User: How can a nanobody grip a helical surface where greasy side chains lie among charged and polar ones? The target is a plasmid stabilization protein from Geobacteraceae.

Target sequence: MNIRFLEPAQNELDDAFDWYEMEQSGLGHRFLAEIQSALKRITVFPDSCSVIAPGLRRCMTRKFPYILVYGVERDTVIVVAVAHMHRRPRYWQGR

Starting nanobody: QVQLVESGGGSVQAGGSLRLSCAASGSSISDNTMAWFRQAPGKGREGVAVIRYDTYYADAVKGRFTISQDNAKNTLYLQMNSLKPEDTAMYYCAADSIIISDRYLFFAELYEYWGQGTQVTVSS

Predicted complex (target, then binder):
Amino acid sequence: MNIRFLEPAQNELDDAFDWYEMEQSGLGHRFLAEIQSALKRITVFPDSCSVIAPGLRRCMTRKFPYILVYGVERDTVIVVAVAHMHRRPRYWQGR
Amino acid sequence: QVQLVESGGGSVQAGGSLRLSCAASGSSISDNTMAWFRQAPGKGREGVAVIRYDTYYADAVKGRFTISQDNAKNTLYLQMNSLKPEDTAMYYCAADSIIISDRYLFFAELYEYWGQGTQVTVSS
Repeated sequence: MNIRFLEPAQNELDDAFDWYEMEQSGLGHRFLAEIQSALKRITVFPDSCSVIAPGLRRCMTRKFPYILVYGVERDTVIVVAVAHMHRRPRYWQGR
Repeated sequence: QVQLVESGGGSVQAGGSLRLSCAASGSSISDNTMAWFRQAPGKGREGVAVIRYDTYYADAVKGRFTISQDNAKNTLYLQMNSLKPEDTAMYYCAADSIIISDRYLFFAELYEYWGQGTQVTVSS
């Protein structure tokens, strides 16, 4: 399966990386590795994460307070949000 | 399970050339982002070159090194010309099926599969 990030989701990923690197050198790299690992699991088991809306699911990261909101379209995982757990619920609706 | 085996390293005088090879098995290199990293003694691993749809190079090697692949042989190459003593390092082949952005192509932490490395030594 292929992976695409919606532009807002890509920006959220990049912003989180920058924030973690400012907190501690190397922490952003570990955050990215966890996101990439979660995406690999999603591409193998696209229906395993919780449904949160029609056509949308969420996958929790284990080591970081982030969730991936995604949908599946044909052979592609569409990442809709890379969301900090403390953001407003469903702030990504409308994307 | 992807396996990567590097070869072609050796000793050469400054100004010389070497060609590194990385034979892959368990997955097609065309399904992966393929990369060369290097590690000099006492230093961390640094990215050298990456091939995906396009090629990408570290500034220190631009114009001197060329990454390429032969999909029929499932083999990645690094042509190294105009070698300098600063190029002395253990060279590693790396692969990953998912890289989340072009911004992070040179981040070693994002590559799941690694070869054992091949030593390149460039003498003055």

Expert: It has to cover the hydrophobic groups while giving nearby polar ones suitable partners. The starting design does this with its CDR3 loop. Every structure and outcome here comes from computer prediction, not from experiment. Numbering runs sequentially along each chain rather than by an antibody scheme, and each step is compared with the reference, the best design so far.

User: The first step combines S97T, I98V, Y104D and F107Y in CDR3. Ser97 grazes target Lys40, and Ile98 contacts target Ile3, Gln36 and Lys40. Tyr104 hydrogen-bonds to target Asp14 and, like Phe107, lies against Phe17 and Leu32. What happens?

Expert: The modelled interaction gets much weaker, and no reliable pose emerges. Placing aspartate near target Asp14 may cause repulsion, but four simultaneous mutations obscure the cause.

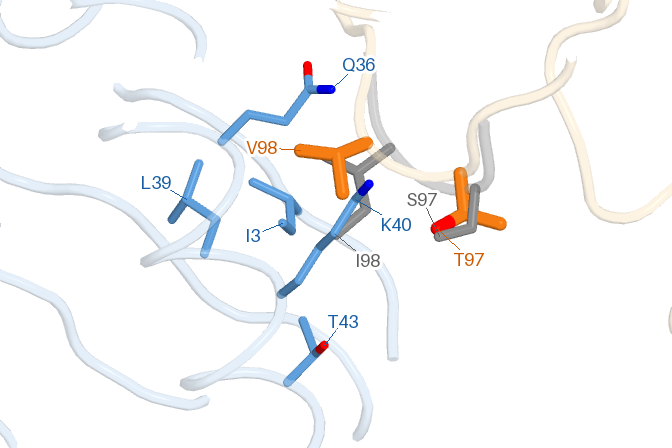
I98V and S97T overlaid on the earlier pose near target Ile3, Gln36 and Lys40, with old side chains gray, new ones orange and target residues blue. Each close-up shows one of several predicted models, with close polar atoms joined by dashes; some don't hold up in repeat predictions, and the text doesn't count them.

User: What about R103Q, Y104K, F107L and E109L? Arg103 forms a salt bridge with target Asp18, Tyr104 and Phe107 cover target Phe17, and Glu109 touches target His29.

Expert: The set is predicted to be strongly deleterious. The binder has no dependable placement, perhaps because two aromatic rings and a salt bridge go at once.

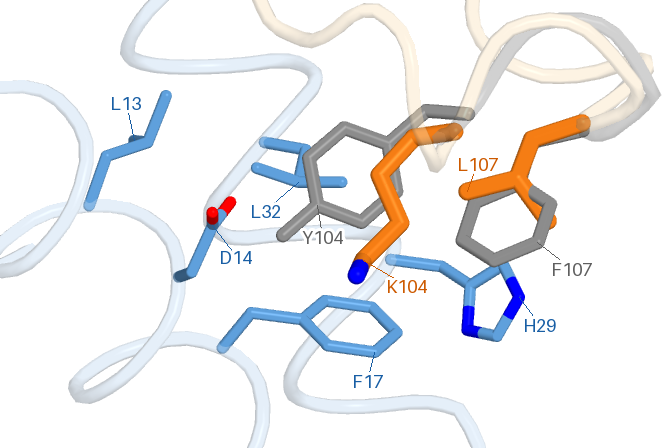
Y104K and F107L near target Asp14, Phe17, His29 and Leu32.

User: And I99L, where the isoleucine only brushes target Gln36?

Expert: It is predicted to be neutral, so the reference stays. Leu99 makes no lasting target contact, suggesting this side chain contributes little.

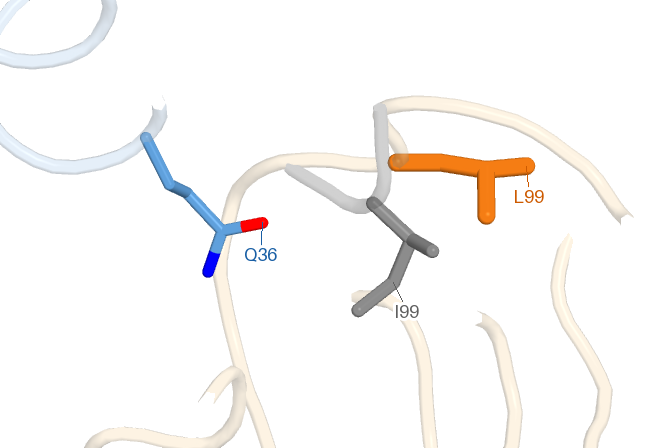
I99L near target Gln36.

User: Y104R alone replaces the tyrosine that bonds to target Asp14 and rests on Phe17 and Leu32. How does it fare?

Expert: The calculation heavily disfavors it and finds no convincing pose. Arginine could in principle pair with aspartate, but apparently cannot replace an aromatic ring bearing a hydroxyl.

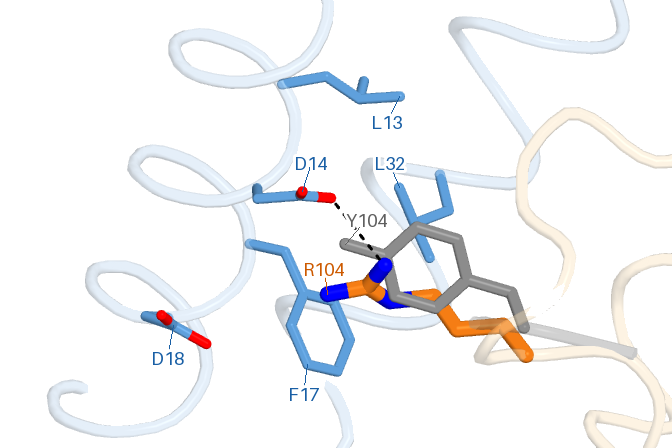
Y104R near target Asp14, Phe17 and Leu32.

User: What does F107H do? The phenylalanine sits against target Phe17, His29 and Leu32.

Expert: The modelled interaction hardly changes, and Phe107 stays. His107 still touches target Phe17 and His29, losing Leu32 but hydrogen-bonding to His29. That bond may offset the lost hydrophobic contact.

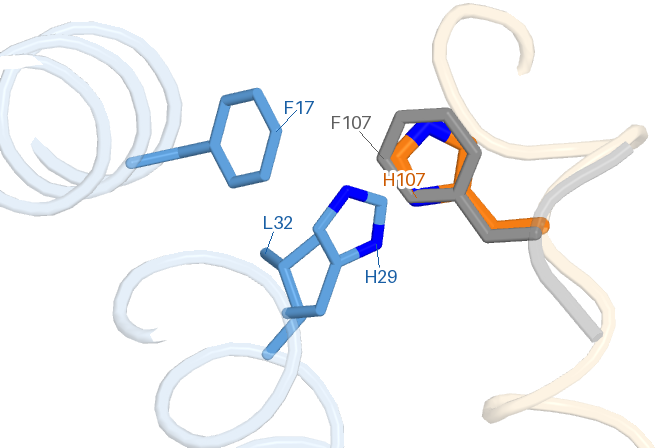
F107H beside target Phe17, His29 and Leu32.

User: Next is I100L. Ile100 nestles among target Phe5, Leu13, Leu32 and Gln36.

Expert: The predicted effect is positive, and this becomes the reference. Leu100 gives up target Leu13 but keeps the others, and its backbone hydrogen-bonds to target Gln10. Moving the side chain's branch farther from the backbone may let the loop settle more comfortably.

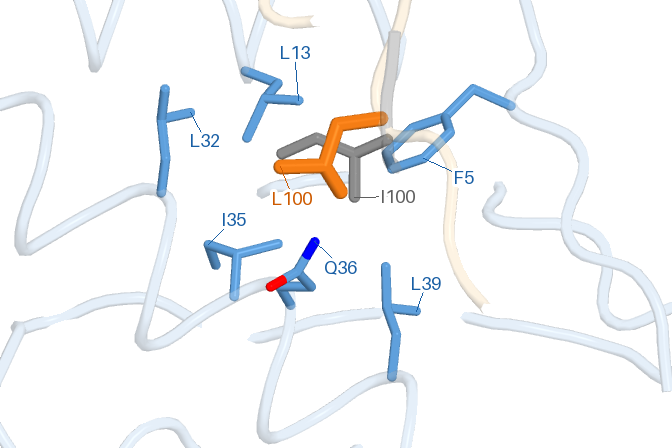
I100L among target Phe5, Leu13, Leu32 and Gln36.

User: What about S97T by itself, where the serine skims target Lys40?

Expert: The calculation is essentially indifferent, so Ser97 remains. Threonine makes the same marginal contact, and its extra methyl seems to find nothing useful.

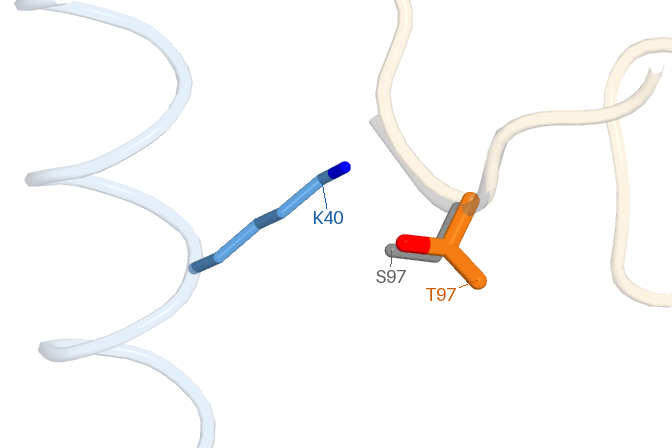
S97T near target Lys40.

User: Now take R52G in CDR2, with I98V, S101G and A108P. Ile98 lies against target Ile3, Gln36, Leu39 and Lys40. Arg52 grazes target Asn2, Ser101 brushes target Gln10 and Asp14, and Ala108 has no steady partner.

Expert: The modelled interaction gets stronger, and all four enter the reference. Val98 loses target Ile3 but retains the rest, including a backbone hydrogen bond to Gln36. Gly101 only skims target Gln10, while Gly52 and Pro108 make no stable contact. The contacts don't explain the gain. Glycine and proline might help shape the loops, but no single mutation can be credited.

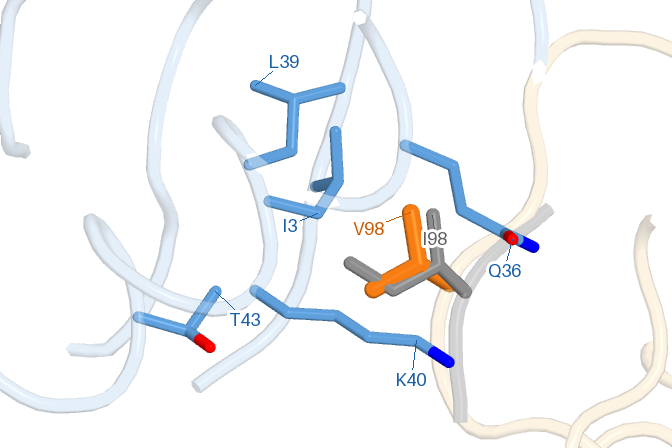
I98V near target Ile3, Gln36, Leu39 and Lys40.

User: How about L110H? Leu110 covers target Leu32, Ala33 and Gln36, and its backbone bonds to Gln36.

Expert: This is predicted to be deleterious. His110 keeps the backbone bond but loses the side-chain packing, and binder Glu109 loses a hydrogen bond to target His29. A polar ring probably suits this nonpolar patch less well than leucine.

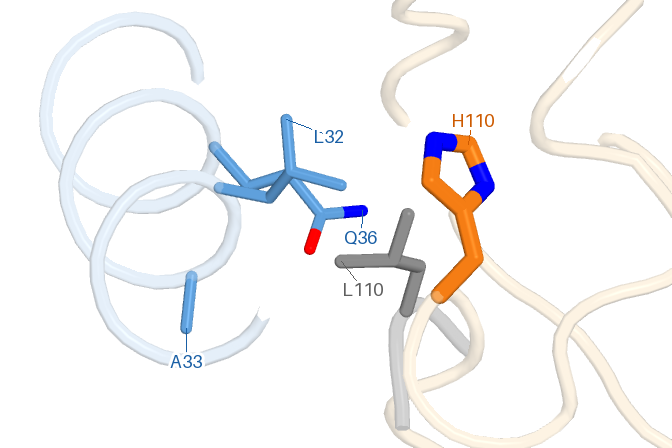
L110H beside target Leu32, Ala33 and Gln36.

User: And R103K, at the arginine that leans on target Phe17 and pairs with Asp18?

Expert: The predicted effect is negligible, leaving the reference unchanged. Lysine preserves both contacts, so a long, positively charged side chain seems sufficient.

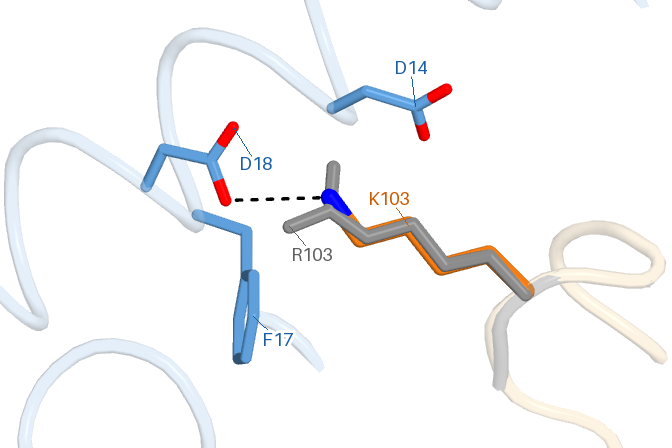
R103K near target Asp14, Phe17 and Asp18.

User: Consider D96T, R103I, Y104E and F107Y. Asp96 bonds to target Gln36 and Lys40, Arg103 pairs with target Asp18, and Tyr104 and Phe107 cover target Phe17 and Leu32.

Expert: The modelled interaction becomes far weaker, and the binder adopts a different pose. Ile103 lies along target Ser48, Cys49 and Ser50, Glu104 pairs with target Arg41, and Thr96 and Tyr107 make little or no contact. Removing several original anchors likely drives the move.

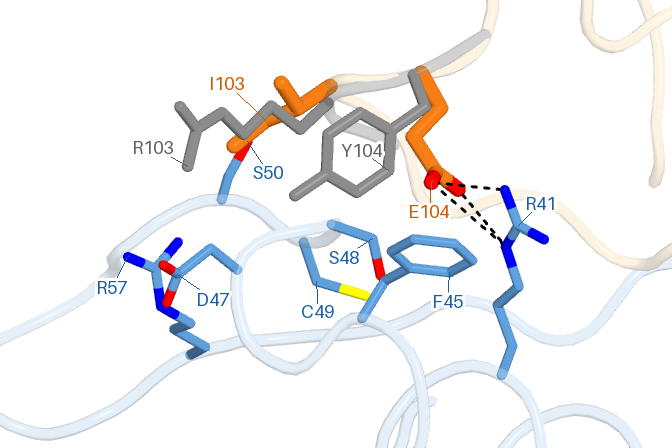
R103I and Y104E near target Arg41, Ser48, Cys49 and Ser50, with the old binder overlaid on the new pose.

User: What of G101R, Y104H, L110Y and E112L? Gly101 grazes target Gln10, Tyr104 bonds to target Asp14, Leu110 covers target Leu32 and Ala33, and Glu112 pairs with target Lys40.

Expert: The predicted effect is sharply negative, with no trustworthy pose. Losing the tyrosine and a salt bridge while adding bulk could all contribute.

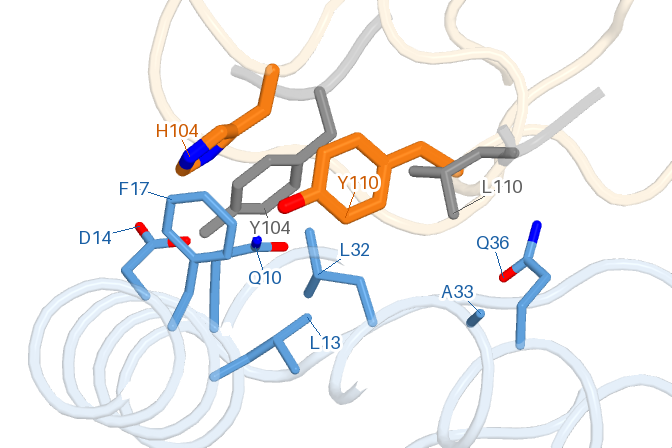
Y104H and L110Y near target Asp14, Phe17, Leu32 and Gln36.

User: L100F puts a ring where leucine touches target Phe5, Leu32 and Gln36. What follows?

Expert: The calculation disfavors it. Phe100 keeps those contacts and the backbone bond to target Gln10, and also reaches Leu13 and Ile35. The added contacts don't account for the decline, though the rigid ring may crowd the pocket.

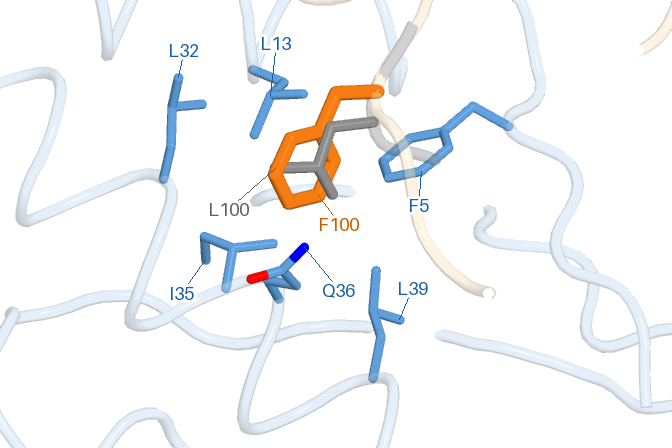
L100F among target Phe5, Leu13, Leu32 and Ile35.

User: And Y104N? The tyrosine bonds to target Asp14 and packs against it, Phe17 and Leu32.

Expert: The modelled interaction weakens greatly. Asn104 touches only target Leu32. Asparagine can form hydrogen bonds, but is probably too short to reach Asp14 or cover Phe17.

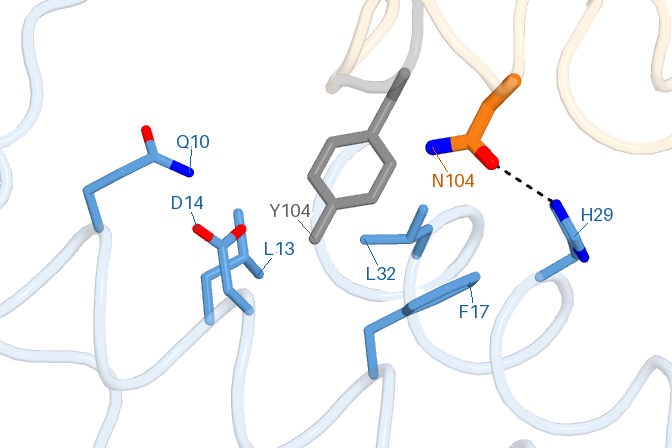
Y104N near target Asp14, Phe17 and Leu32.

User: Suppose Y104V, F107W, L110Y and E112Y come together. The first three positions surround target Leu32, and Glu112 pairs with target Lys40.

Expert: They are predicted to be highly deleterious, and the pose is uncertain. Losing Tyr104 might suffice, judging by its single mutations, but the three large new rings could also interfere.

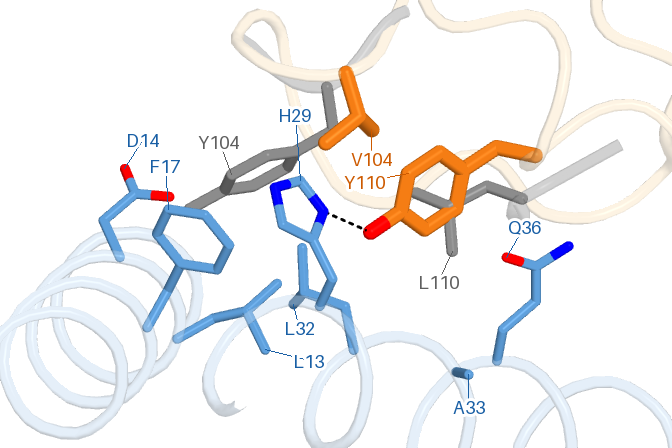
L110Y and Y104V near target Asp14, Phe17, Leu32 and Ala33.

User: What about L100F, F107W, L110G and E112V? Leu100, Phe107 and Leu110 all contact target Leu32, while Glu112 forms its salt bridge with target Lys40.

Expert: The combination is strongly disfavored by the calculation. Phe100 again reaches target Leu13 and Ile35, Trp107 trades target Phe17 for Ala33, Gly110 scarcely meets the target, and Val112 loses contact. Binder Asp96 and Val98 also lose their bonds to target Gln36, and Lys40 loses both salt bridges. Larger rings apparently cannot compensate for that polar network.

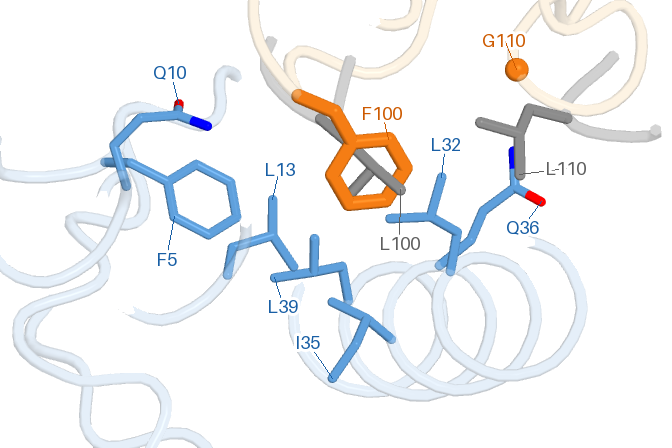
L100F and L110G near target Phe5, Leu13, Leu32 and Gln36.

User: How does V98N fare? Valine rests against target Gln36, Leu39 and Lys40.

Expert: Its predicted effect is negative. Asn98 keeps the backbone bond to target Gln36, touches target Ile3 and hydrogen-bonds to its backbone, but loses valine's packing. The new bond probably fails to repay that loss and the cost of taking an amide out of water.

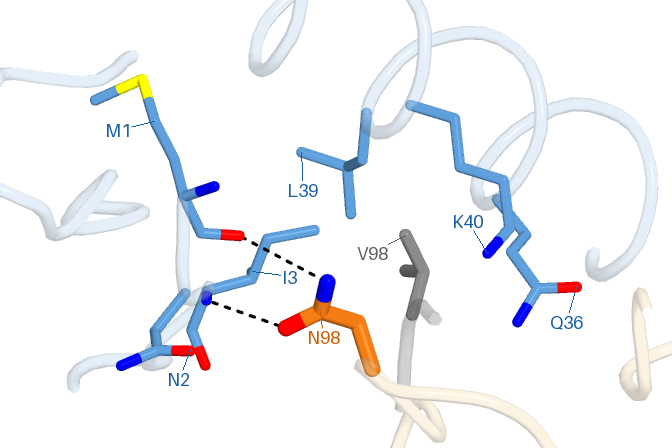
V98N near target Ile3, Gln36, Leu39 and Lys40.

User: And E109D, shortening the glutamate that touches and hydrogen-bonds to target His29?

Expert: It is predicted to be neutral, so Glu109 stays. Aspartate makes the same contacts, suggesting that either length reaches the histidine.

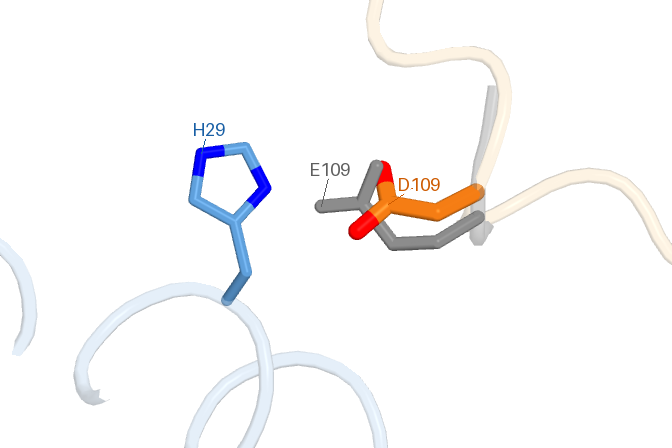
E109D beside target His29.

User: What does L100A do, trimming the leucine that meets target Phe5, Leu32 and Gln36?

Expert: The modelled interaction gets weaker. Ala100 makes backbone hydrogen bonds to target Gln10 and Gln36 but no longer reaches Phe5 or Leu32, and binder Asp96 loses its bond to Gln36. Alanine likely underfills the pocket. Since both alanine and phenylalanine keep the Gln10 bond, side-chain fit appears to matter too.

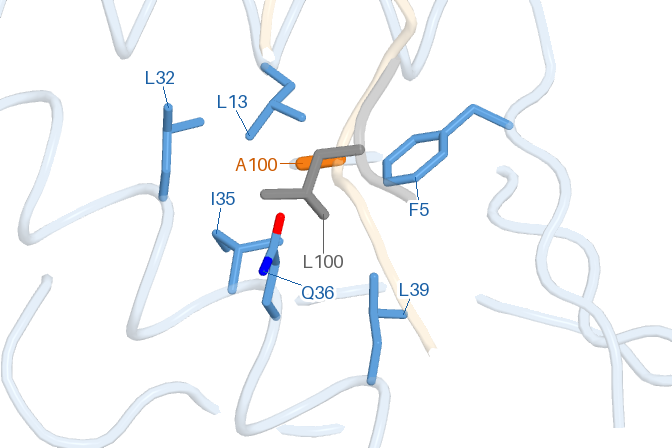
L100A near target Phe5, Leu32 and Gln36.

User: Which design comes out best, and what does this target want?

Expert: The best carries I100L together with R52G, I98V, S101G and A108P. Its interface is confidently modelled, and its predicted interaction is much stronger than the starting design's.

Final nanobody: QVQLVESGGGSVQAGGSLRLSCAASGSSISDNTMAWFRQAPGKGREGVAVIGYDTYYADAVKGRFTISQDNAKNTLYLQMNSLKPEDTAMYYCAADSVILGDRYLFFPELYEYWGQGTQVTVSS

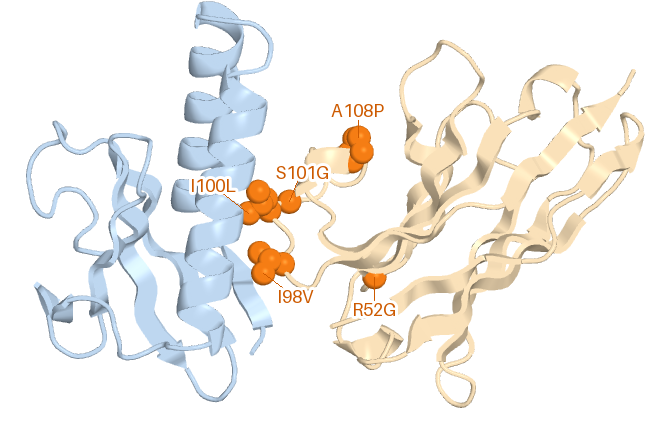
The final complex, with the target pale blue, the binder pale orange and side chains that differ from the start as orange spheres.

The predictions favor a CDR3 with well-fitted hydrophobic side chains flanked by polar partners. Binder Tyr104 looks central, covering target Phe17 and Leu32 while bonding to Asp14, and every design that replaces it is strongly disfavored. Position 100 prefers leucine against target Phe5 and Leu32. Position 98 suits a branched aliphatic residue beside target Leu39, and position 110 suits leucine over target Leu32 and Ala33. Position 107 accepts phenylalanine or histidine.

Around this core, the favored designs have arginine or lysine at 103 for target Asp18, and either acid at 109 for target His29. They also keep Asp96 and Glu112 facing target Lys40, though neither is tested alone, along with the hydrogen bonds to target Gln36. The predictions argue against polar replacements at 98 and 110, against overfilling or underfilling the pocket at 100, and against changing several anchors at once.